The target is an anti-anti-sigma regulatory factor from Sphingomonadales.

Target sequence: MDMIILPPVIDRTTASALLSQLDQAISGKNDVVVEGRDVTRIGQAGLQLLLSAQLTAASRGVAMTVHASHAMQAAADLTGLTQTFSWVGDSHDQ

Starting binder sequence: DDNEENLTPEEEKVAKEGLRELLQKVVDLADILYDKILALIAEGKTEAETVAEVTKYLEEQAKGMKNPRARRRFLRQIKPWIKRRTKKVLKALA

In silico complex, binder last:
Amino acid sequence: MDMIILPPVIDRTTASALLSQLDQAISGKNDVVVEGRDVTRIGQAGLQLLLSAQLTAASRGVAMTVHASHAMQAAADLTGLTQTFSWVGDSHDQ
Amino acid sequence: DDNEENLTPEEEKVAKEGLRELLQKVVDLADILYDKILALIAEGKTEAETVAEVTKYLEEQAKGMKNPRARRRFLRQIKPWIKRRTKKVLKALA
């Protein structure tokens, strides 16, 4: 199991580092826990990267659990993607 | 639909190479796609016009992808997002 701790702000530079971590974990067939409860801001690159990685991990039988902050959940809601994956910390409206 | 849980070693190699390419494309394009949606709406385009134009741009960018499976998966993941995001931006501006 690989644990990835997200910094408070996820911008394009941070998303590139996250890409490398996700690529290594999923390619190695390691289950992934993404700890993001301290995230206060996430950009489109990071949000879409996490979504794409989670979908790809699922297709490969790799478990990927995302512990999302309120900011991450709000960003997912803006994309209309909250319903397509389950992040820990979801509101009553999934 | 795709099941990658029981891949041969050669299939795994192709899947690993495609994963990196897919995730990199997501990181490269996410902000650009969002900015295009905003710009087209600011120009007065309808939801349908905006979705069509941004999807066309996405498809052109995907033509440069070397791994056909990665390209197919990338397009499948991002096209629904374009539609949902456009609708939410229009709703927020109403």
């Amino acid at each position: 199991m690989d644990m990835i701790i997200l910094p408070p702000v996820i911008d394009r530079t941070t998303a590139s580092a996250l890409l490398s971590q996700l690529d290594q974990a999923i390619s190695g067939k390691n289950d992934v826990v993404v700890e993001g409860r301290d995230v206060t801001r996430i950009g489109q690159a990071g949000l879409q990267l996490l979504l794409s990685a989670q979908l790809t991990a699922a297709s490969r039988g790799v478990a990927m659990t995302v512990h999302a902050s309120h900011a991450m959940q709000a960003a997912a809601d803006l994309t209309g993607l909250t319903q397509t994956f389950s992040w820990v910390g979801d509101s009553h409206d999934q | 639909d795709d099941n990658e849980e029981n891949l041969t070693p050669e299939e795994e190699k192709v899947a690993k190479e495609g994963l990196r390419e897919l995730l990199q494309k997501v990181v490269d394009l996410a902000d650009i796609l969002y900015d295009k949606i905003l710009a087209l709406i600011a120009e007065g385009k309808t939801e349908a016009e905006t979705v069509a134009e941004v999807t066309k741009y996405l498809e052109e960018q995907a033509k440069g992808m070397k791994n056909p499976r990665a390209r197919r998966r990338f397009l499948r993941q991002i096209k629904p997002w374009i539609k949902r995001r456009t609708k939410k931006v229009l709703k927020a501006l109403a």

All structures and binding outcomes described here are computed predictions, not experimental measurements.

## Variant 1: Asp31→Glu

The starting binder serves as the working design. Its Asp31, in helix 1, grazes target Arg12, Gln44 and Ala45. The predicted effect of Asp31→Glu on binding is strongly unfavorable. No reliable bound structure emerges, and such light contacts do not explain why one extra methylene costs so much. Asp31 stays.

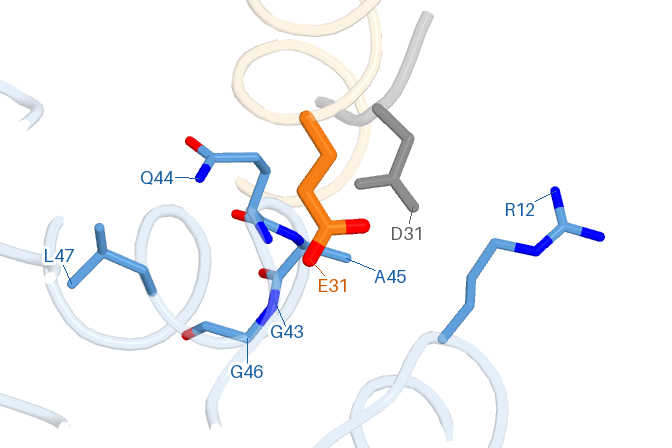
Asp31→Glu overlaid on the working design's pose, with the old side chain gray, the new one orange, and target residues, including Arg12, Gln44 and Ala45, blue. The close-ups each come from a single predicted structure, whose polar contacts are dashed; the text counts only contacts that most of the models share.

## Variant 2: Leu23→Phe

Binder Leu23, in helix 1, nestles among target Leu19, Asp23, Leu49, Ser52 and Ala53. With phenylalanine here, the variant is predicted to fall far short of the working design and is set aside. Its placement is uncertain; the ring probably fits this largely nonpolar pocket poorly.

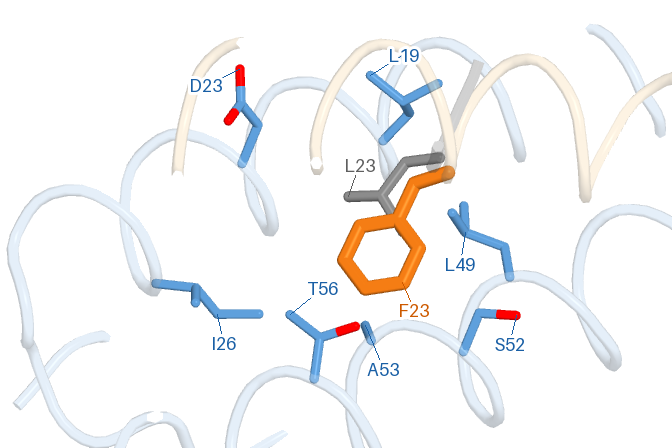
Leu23→Phe overlaid among target Leu19, Leu49, Ser52 and Ala53.

## Variant 3: Lys88→Ile

In binder helix 3, Lys88 forms a salt bridge with target Asp77, hydrogen-bonds to its backbone and rests against target Leu78. With Lys88→Ile, the binder is expected to bind about as tightly. Isoleucine keeps only the Leu78 contact, suggesting that the polar links contribute little net stability. The change is not adopted.

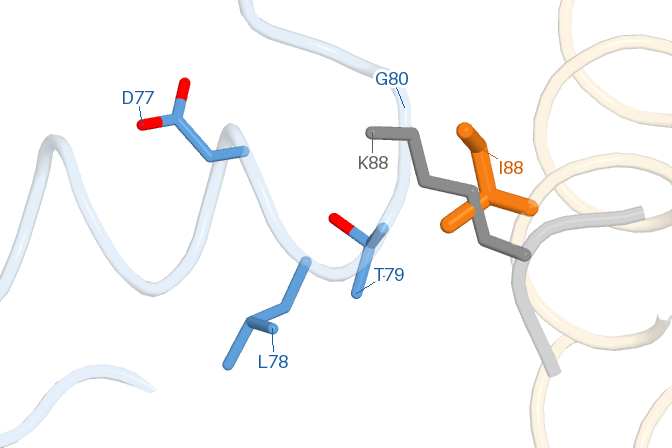
Lys88→Ile beside target Asp77 and Leu78.

## Variant 4: Gln24→His

Binder Gln24, in helix 1, lies against target Leu19. The computed effect of Gln24→His is a large loss, so glutamine stays. The variant has no dependable pose; a rigid imidazole may be unable to lie against the leucine as glutamine does.

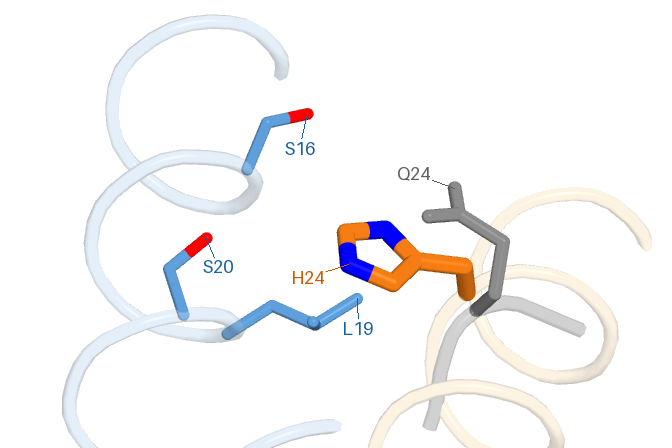
Gln24→His overlaid near target Ser16, Leu19 and Ser20.

## Variant 5: Ala30→Arg

Ala30, in binder helix 1, touches target Gln44 and Ala45. The arginine variant greatly underperforms the working design in prediction and is dropped. Its contacts cannot be assigned with confidence, but a long, charged side chain plausibly lacks room where the helices meet.

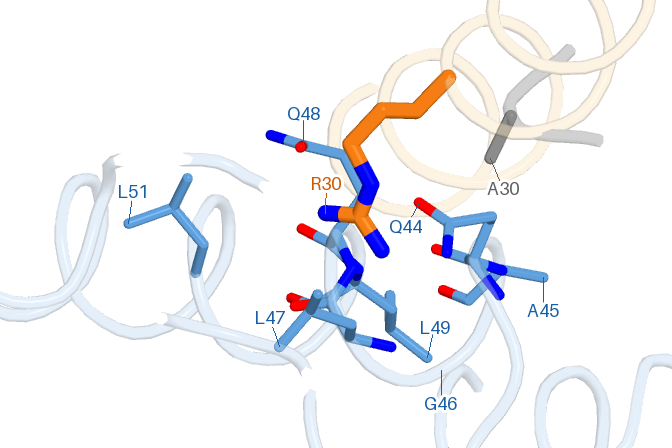
Ala30→Arg overlaid near target Gln44, Ala45 and Gln48.

## Variant 6: Leu23→Ala

This change trims binder Leu23 to a methyl group within the pocket lined by target Leu19, Leu49 and Ala53. The binder is expected to bind far less tightly, and leucine is retained. No convincing complex forms in the model, probably because alanine leaves the hydrophobic pocket underfilled.

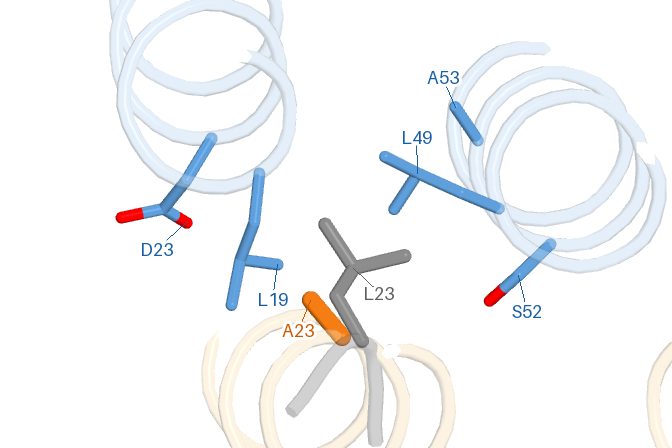
Leu23→Ala among target Leu19, Leu49, Ser52 and Ala53.

## Variant 7: Glu4→Tyr

Glu4, in the binder's N-terminal loop, lies against target Arg60 and forms a salt bridge with it. The predicted effect of Glu4→Tyr is essentially neutral, and Glu4 stays. Tyrosine touches Arg60 without pairing charges, so the salt bridge appears dispensable. Elsewhere, binder Arg85 gains a hydrogen bond to target Gln44, while binder Ala30 loses contact with target Ala45.

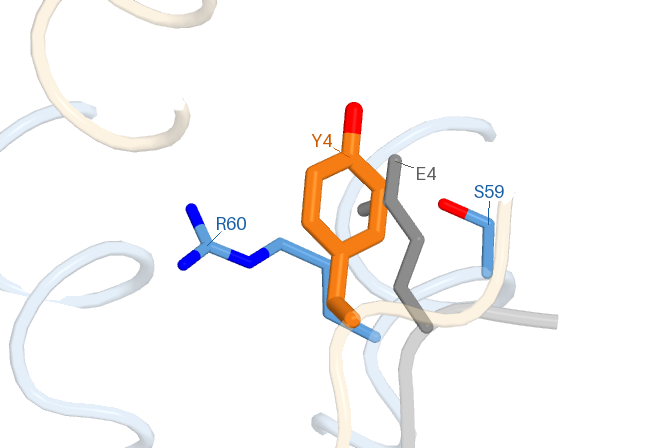
Glu4→Tyr beside target Ser59 and Arg60.

## Variant 8: Arg20→Phe

Binder Arg20, in helix 1, stretches across target Leu19 and Asp23, forming a salt bridge with the latter. The phenylalanine variant is modelled as far weaker than the working design and is discarded. No trustworthy pose results. A ring could cover the leucine but cannot complement the carboxylate, which may account for the loss.

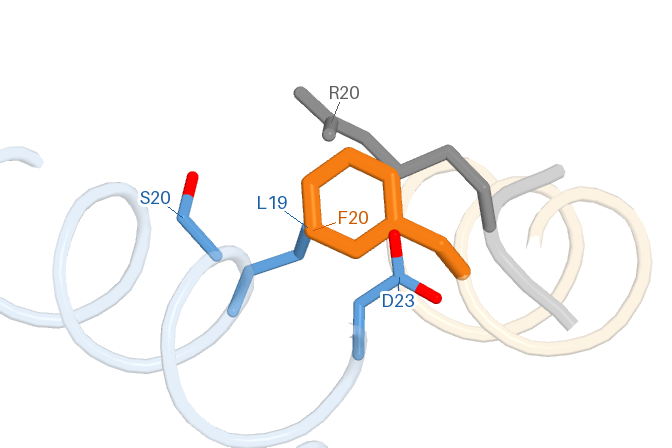
Arg20→Phe overlaid near target Leu19, Ser20 and Asp23.

## Variant 9: Glu4→Asp

This change shortens the binder loop's acidic partner for target Arg60. With Glu4→Asp, binding is expected to be about as tight, and the working design stands. Aspartate makes no lasting target contact, again suggesting that this charge pair matters little. Binder Lys88 picks up contacts with target Thr79 and Gly80.

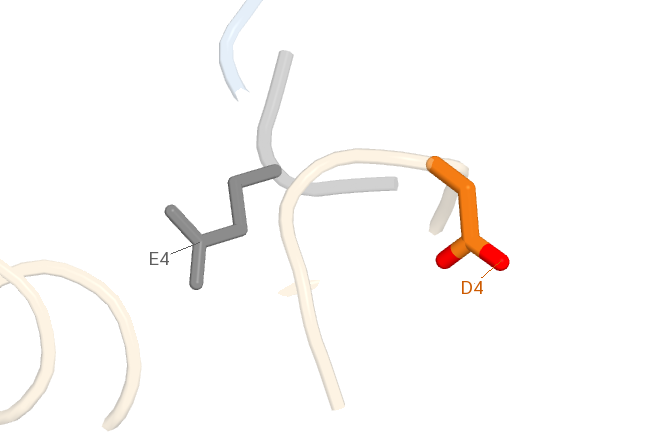
Glu4→Asp, with the old binder overlaid on the new pose and no target residue close enough to draw.

## Variant 10: Ala30→Ser

Serine adds a hydroxyl to binder Ala30, opposite target Gln44 and Ala45. The predicted effect is severely unfavorable, so alanine remains. The binder cannot be placed reliably; even this small addition may crowd the junction or bury an unpartnered polar group.

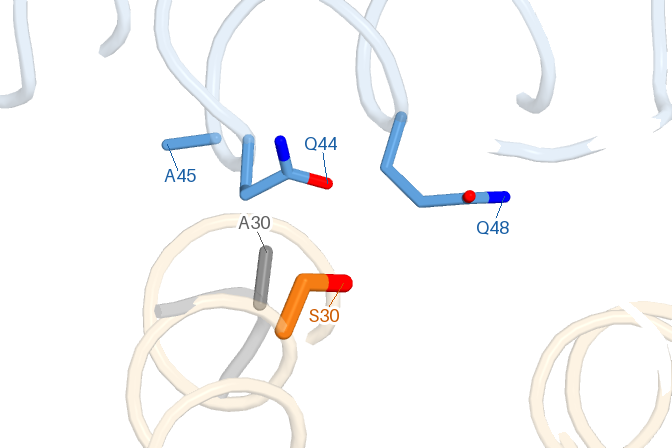
Ala30→Ser overlaid near target Gln44, Ala45 and Gln48.

## Variant 11: Leu23→Asn

Asparagine puts an amide of similar size where binder Leu23 meets target Leu19 and Leu49. The variant is computed to perform far below the working design and is not kept. Its bound arrangement is unresolved, but stripping water from an amide to bury it between leucines is likely to be costly.

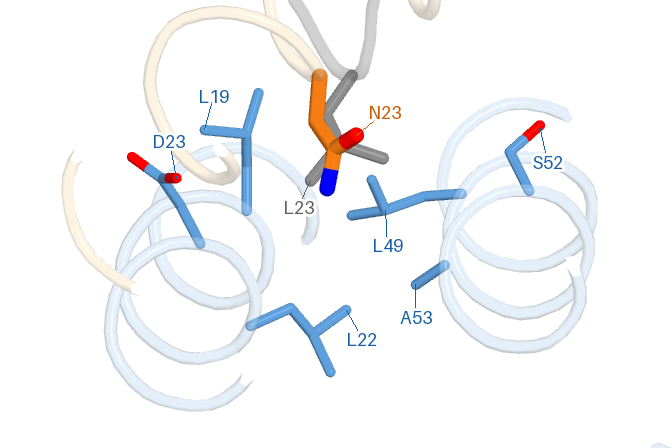
Leu23→Asn overlaid among target Leu19, Asp23, Leu49 and Ser52.

## Variant 12: Glu4→Leu

Leucine removes the charge through which binder Glu4 pairs with target Arg60. The binder is expected to hold about as tightly, and the change is not carried forward. Leucine only brushes Arg60, consistent with a tolerant loop position. Binder Arg73 now lies near the like-charged Arg60, and binder Arg84 hydrogen-bonds to the backbone of target Gly80.

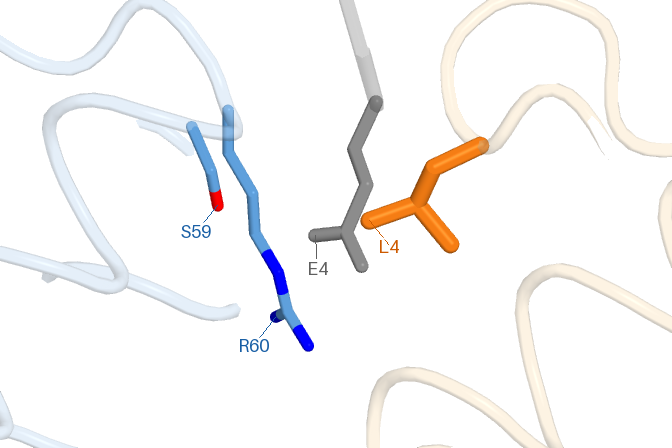
Glu4→Leu beside target Ser59 and Arg60.

## Variant 13: Ala30→Tyr

Here an aromatic side chain replaces the methyl of binder Ala30 against target Gln44 and Ala45. The modelled effect on binding is heavily unfavorable, and Ala30 stays. As with arginine and serine, no credible pose appears, suggesting that this spot needs something both small and nonpolar.

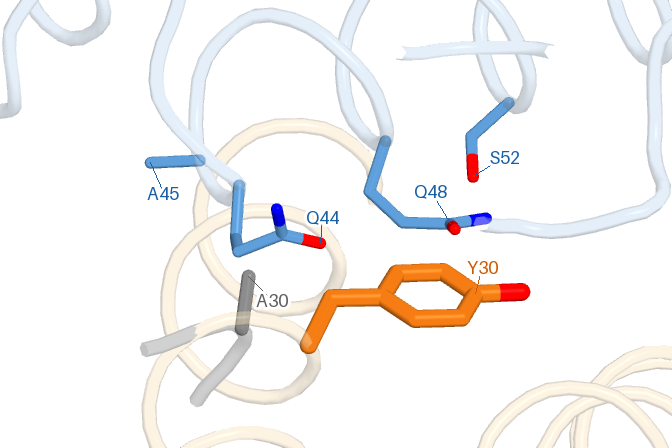
Ala30→Tyr overlaid near target Gln44, Ala45, Gln48 and Ser52.

## Variant 14: Gln24→Arg

Arginine brings length and charge to the place where binder Gln24 touches target Leu19. In prediction, the variant trails the working design by a wide margin and is rejected. Its docking is uncertain. A neutral, flexible side chain may suit this surface best, though the Leu19 contact alone does not explain such sensitivity.

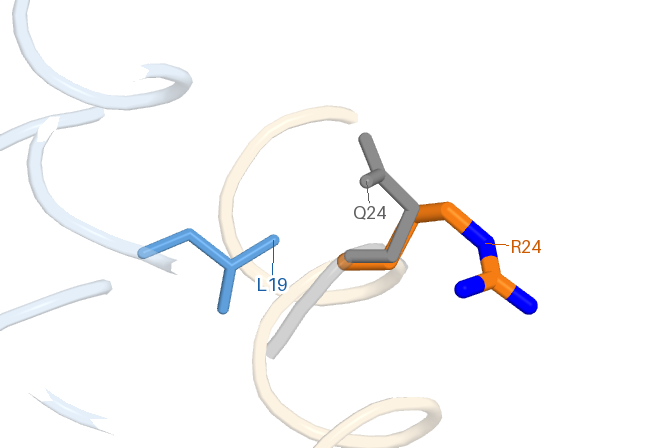
Gln24→Arg beside target Leu19.

## Variant 15: Ile78→Phe

Ile78, in binder helix 3, only just reaches target Gln48 and Ser52. With Ile78→Phe, the binder is expected to bind far more tightly, and this variant becomes the working design.

Phenylalanine presses against Gln48. Its binder neighbor Gln77 gains hydrogen bonds to the side chain and backbone of Gln48, and trades contact with target Leu55 for Leu51. Binder Leu23 loses touch with target Ala53, as does binder Tyr34 with target Gln44. The broader ring probably fills space that isoleucine leaves open, and may steady Gln48 for hydrogen bonding.

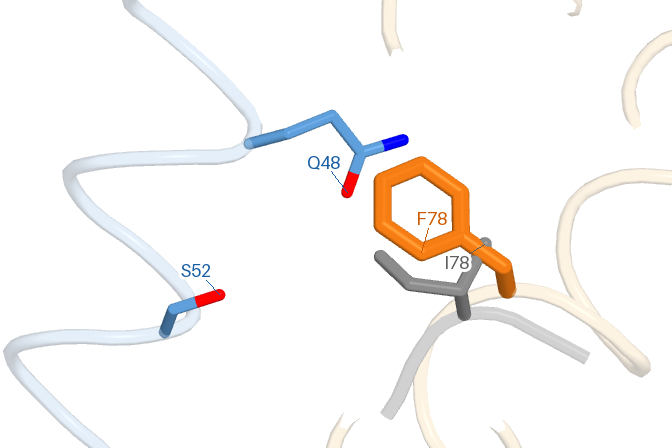
Ile78→Phe beside target Gln48 and Ser52.

## Variant 16: Leu23→Ile

With Phe78 in place, binder Leu23 contacts target Leu19, Asp23, Leu49 and Ser52. The predicted effect of Leu23→Ile is sharply unfavorable, so leucine is kept. No well-defined complex results. Isoleucine has the same volume but branches closer to the backbone, which suggests that the pocket selects for shape as well as hydrophobicity.

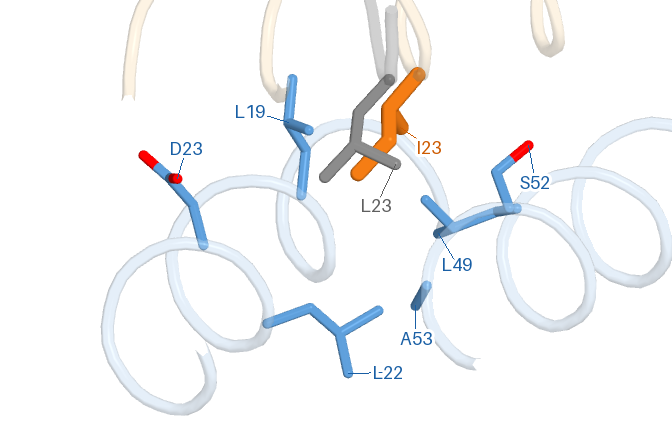
Leu23→Ile among target Leu19, Asp23, Leu49 and Ser52.

## Variant 17: Leu19→Gln

The binder's own Leu19, in helix 1, leans on target Ile26, Thr56 and Arg60. The glutamine variant is predicted to outperform the working design and replaces it.

Glutamine still lies against Ile26 and Thr56, while hydrogen-bonding to target Ser27, Arg60 and both the side chain and backbone of Asp23. It likely suits this mixed site because its methylenes preserve packing and its amide engages the polar rim. Elsewhere, binder Glu12 gains a salt bridge with Arg60, binder Leu23 regains target Ala53, and binder Val26 meets target Ser52.

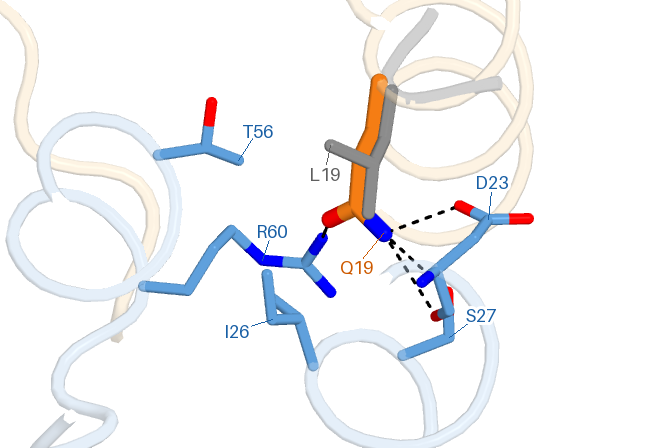
Leu19→Gln among target Asp23, Ile26, Ser27, Thr56 and Arg60.

## What the target asks of a binder

The best design overall carries Ile78→Phe and Leu19→Gln. It is predicted to bind far better than the start, with a confidently modelled interface.

Final sequence: DDNEENLTPEEEKVAKEGQRELLQKVVDLADILYDKILALIAEGKTEAETVAEVTKYLEEQAKGMKNPRARRRFLRQFKPWIKRRTKKVLKALA

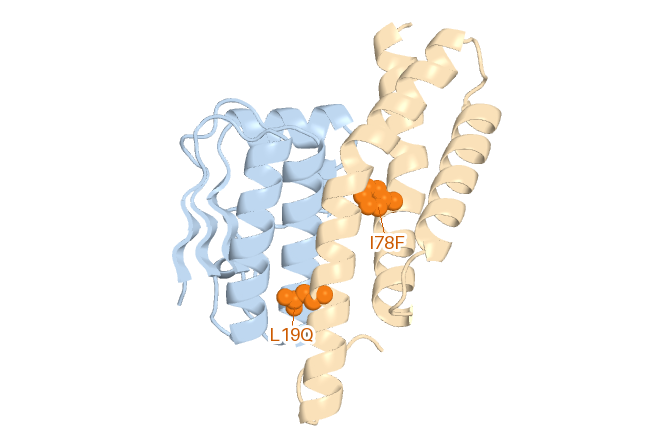
The final complex, with the target pale blue, the binder pale orange, and the side chains from Leu19→Gln and Ile78→Phe as orange spheres.

The predictions favor an interface carried by binder helices 1 and 3. In helix 1, they favor leucine at position 23, in the pocket between target Leu19 and Leu49, and a hydrogen-bonding glutamine at 19. Arginine at 20 complements target Asp23, and a small, nonpolar alanine at 30 fits against target Gln44. In helix 3, they favor an aromatic ring at 78 against target Gln48, alongside the hydrogen bonds of binder Gln77.

Binder positions 4 and 88 give up their salt bridges with little predicted effect. The changes to avoid are those that alter the size, branching or polarity of binder Leu23, enlarge Ala30, or exchange Arg20's charge for a nonpolar ring. The predictions also favor Gln24 over histidine or arginine and Asp31 over glutamate, modest though their target contacts are.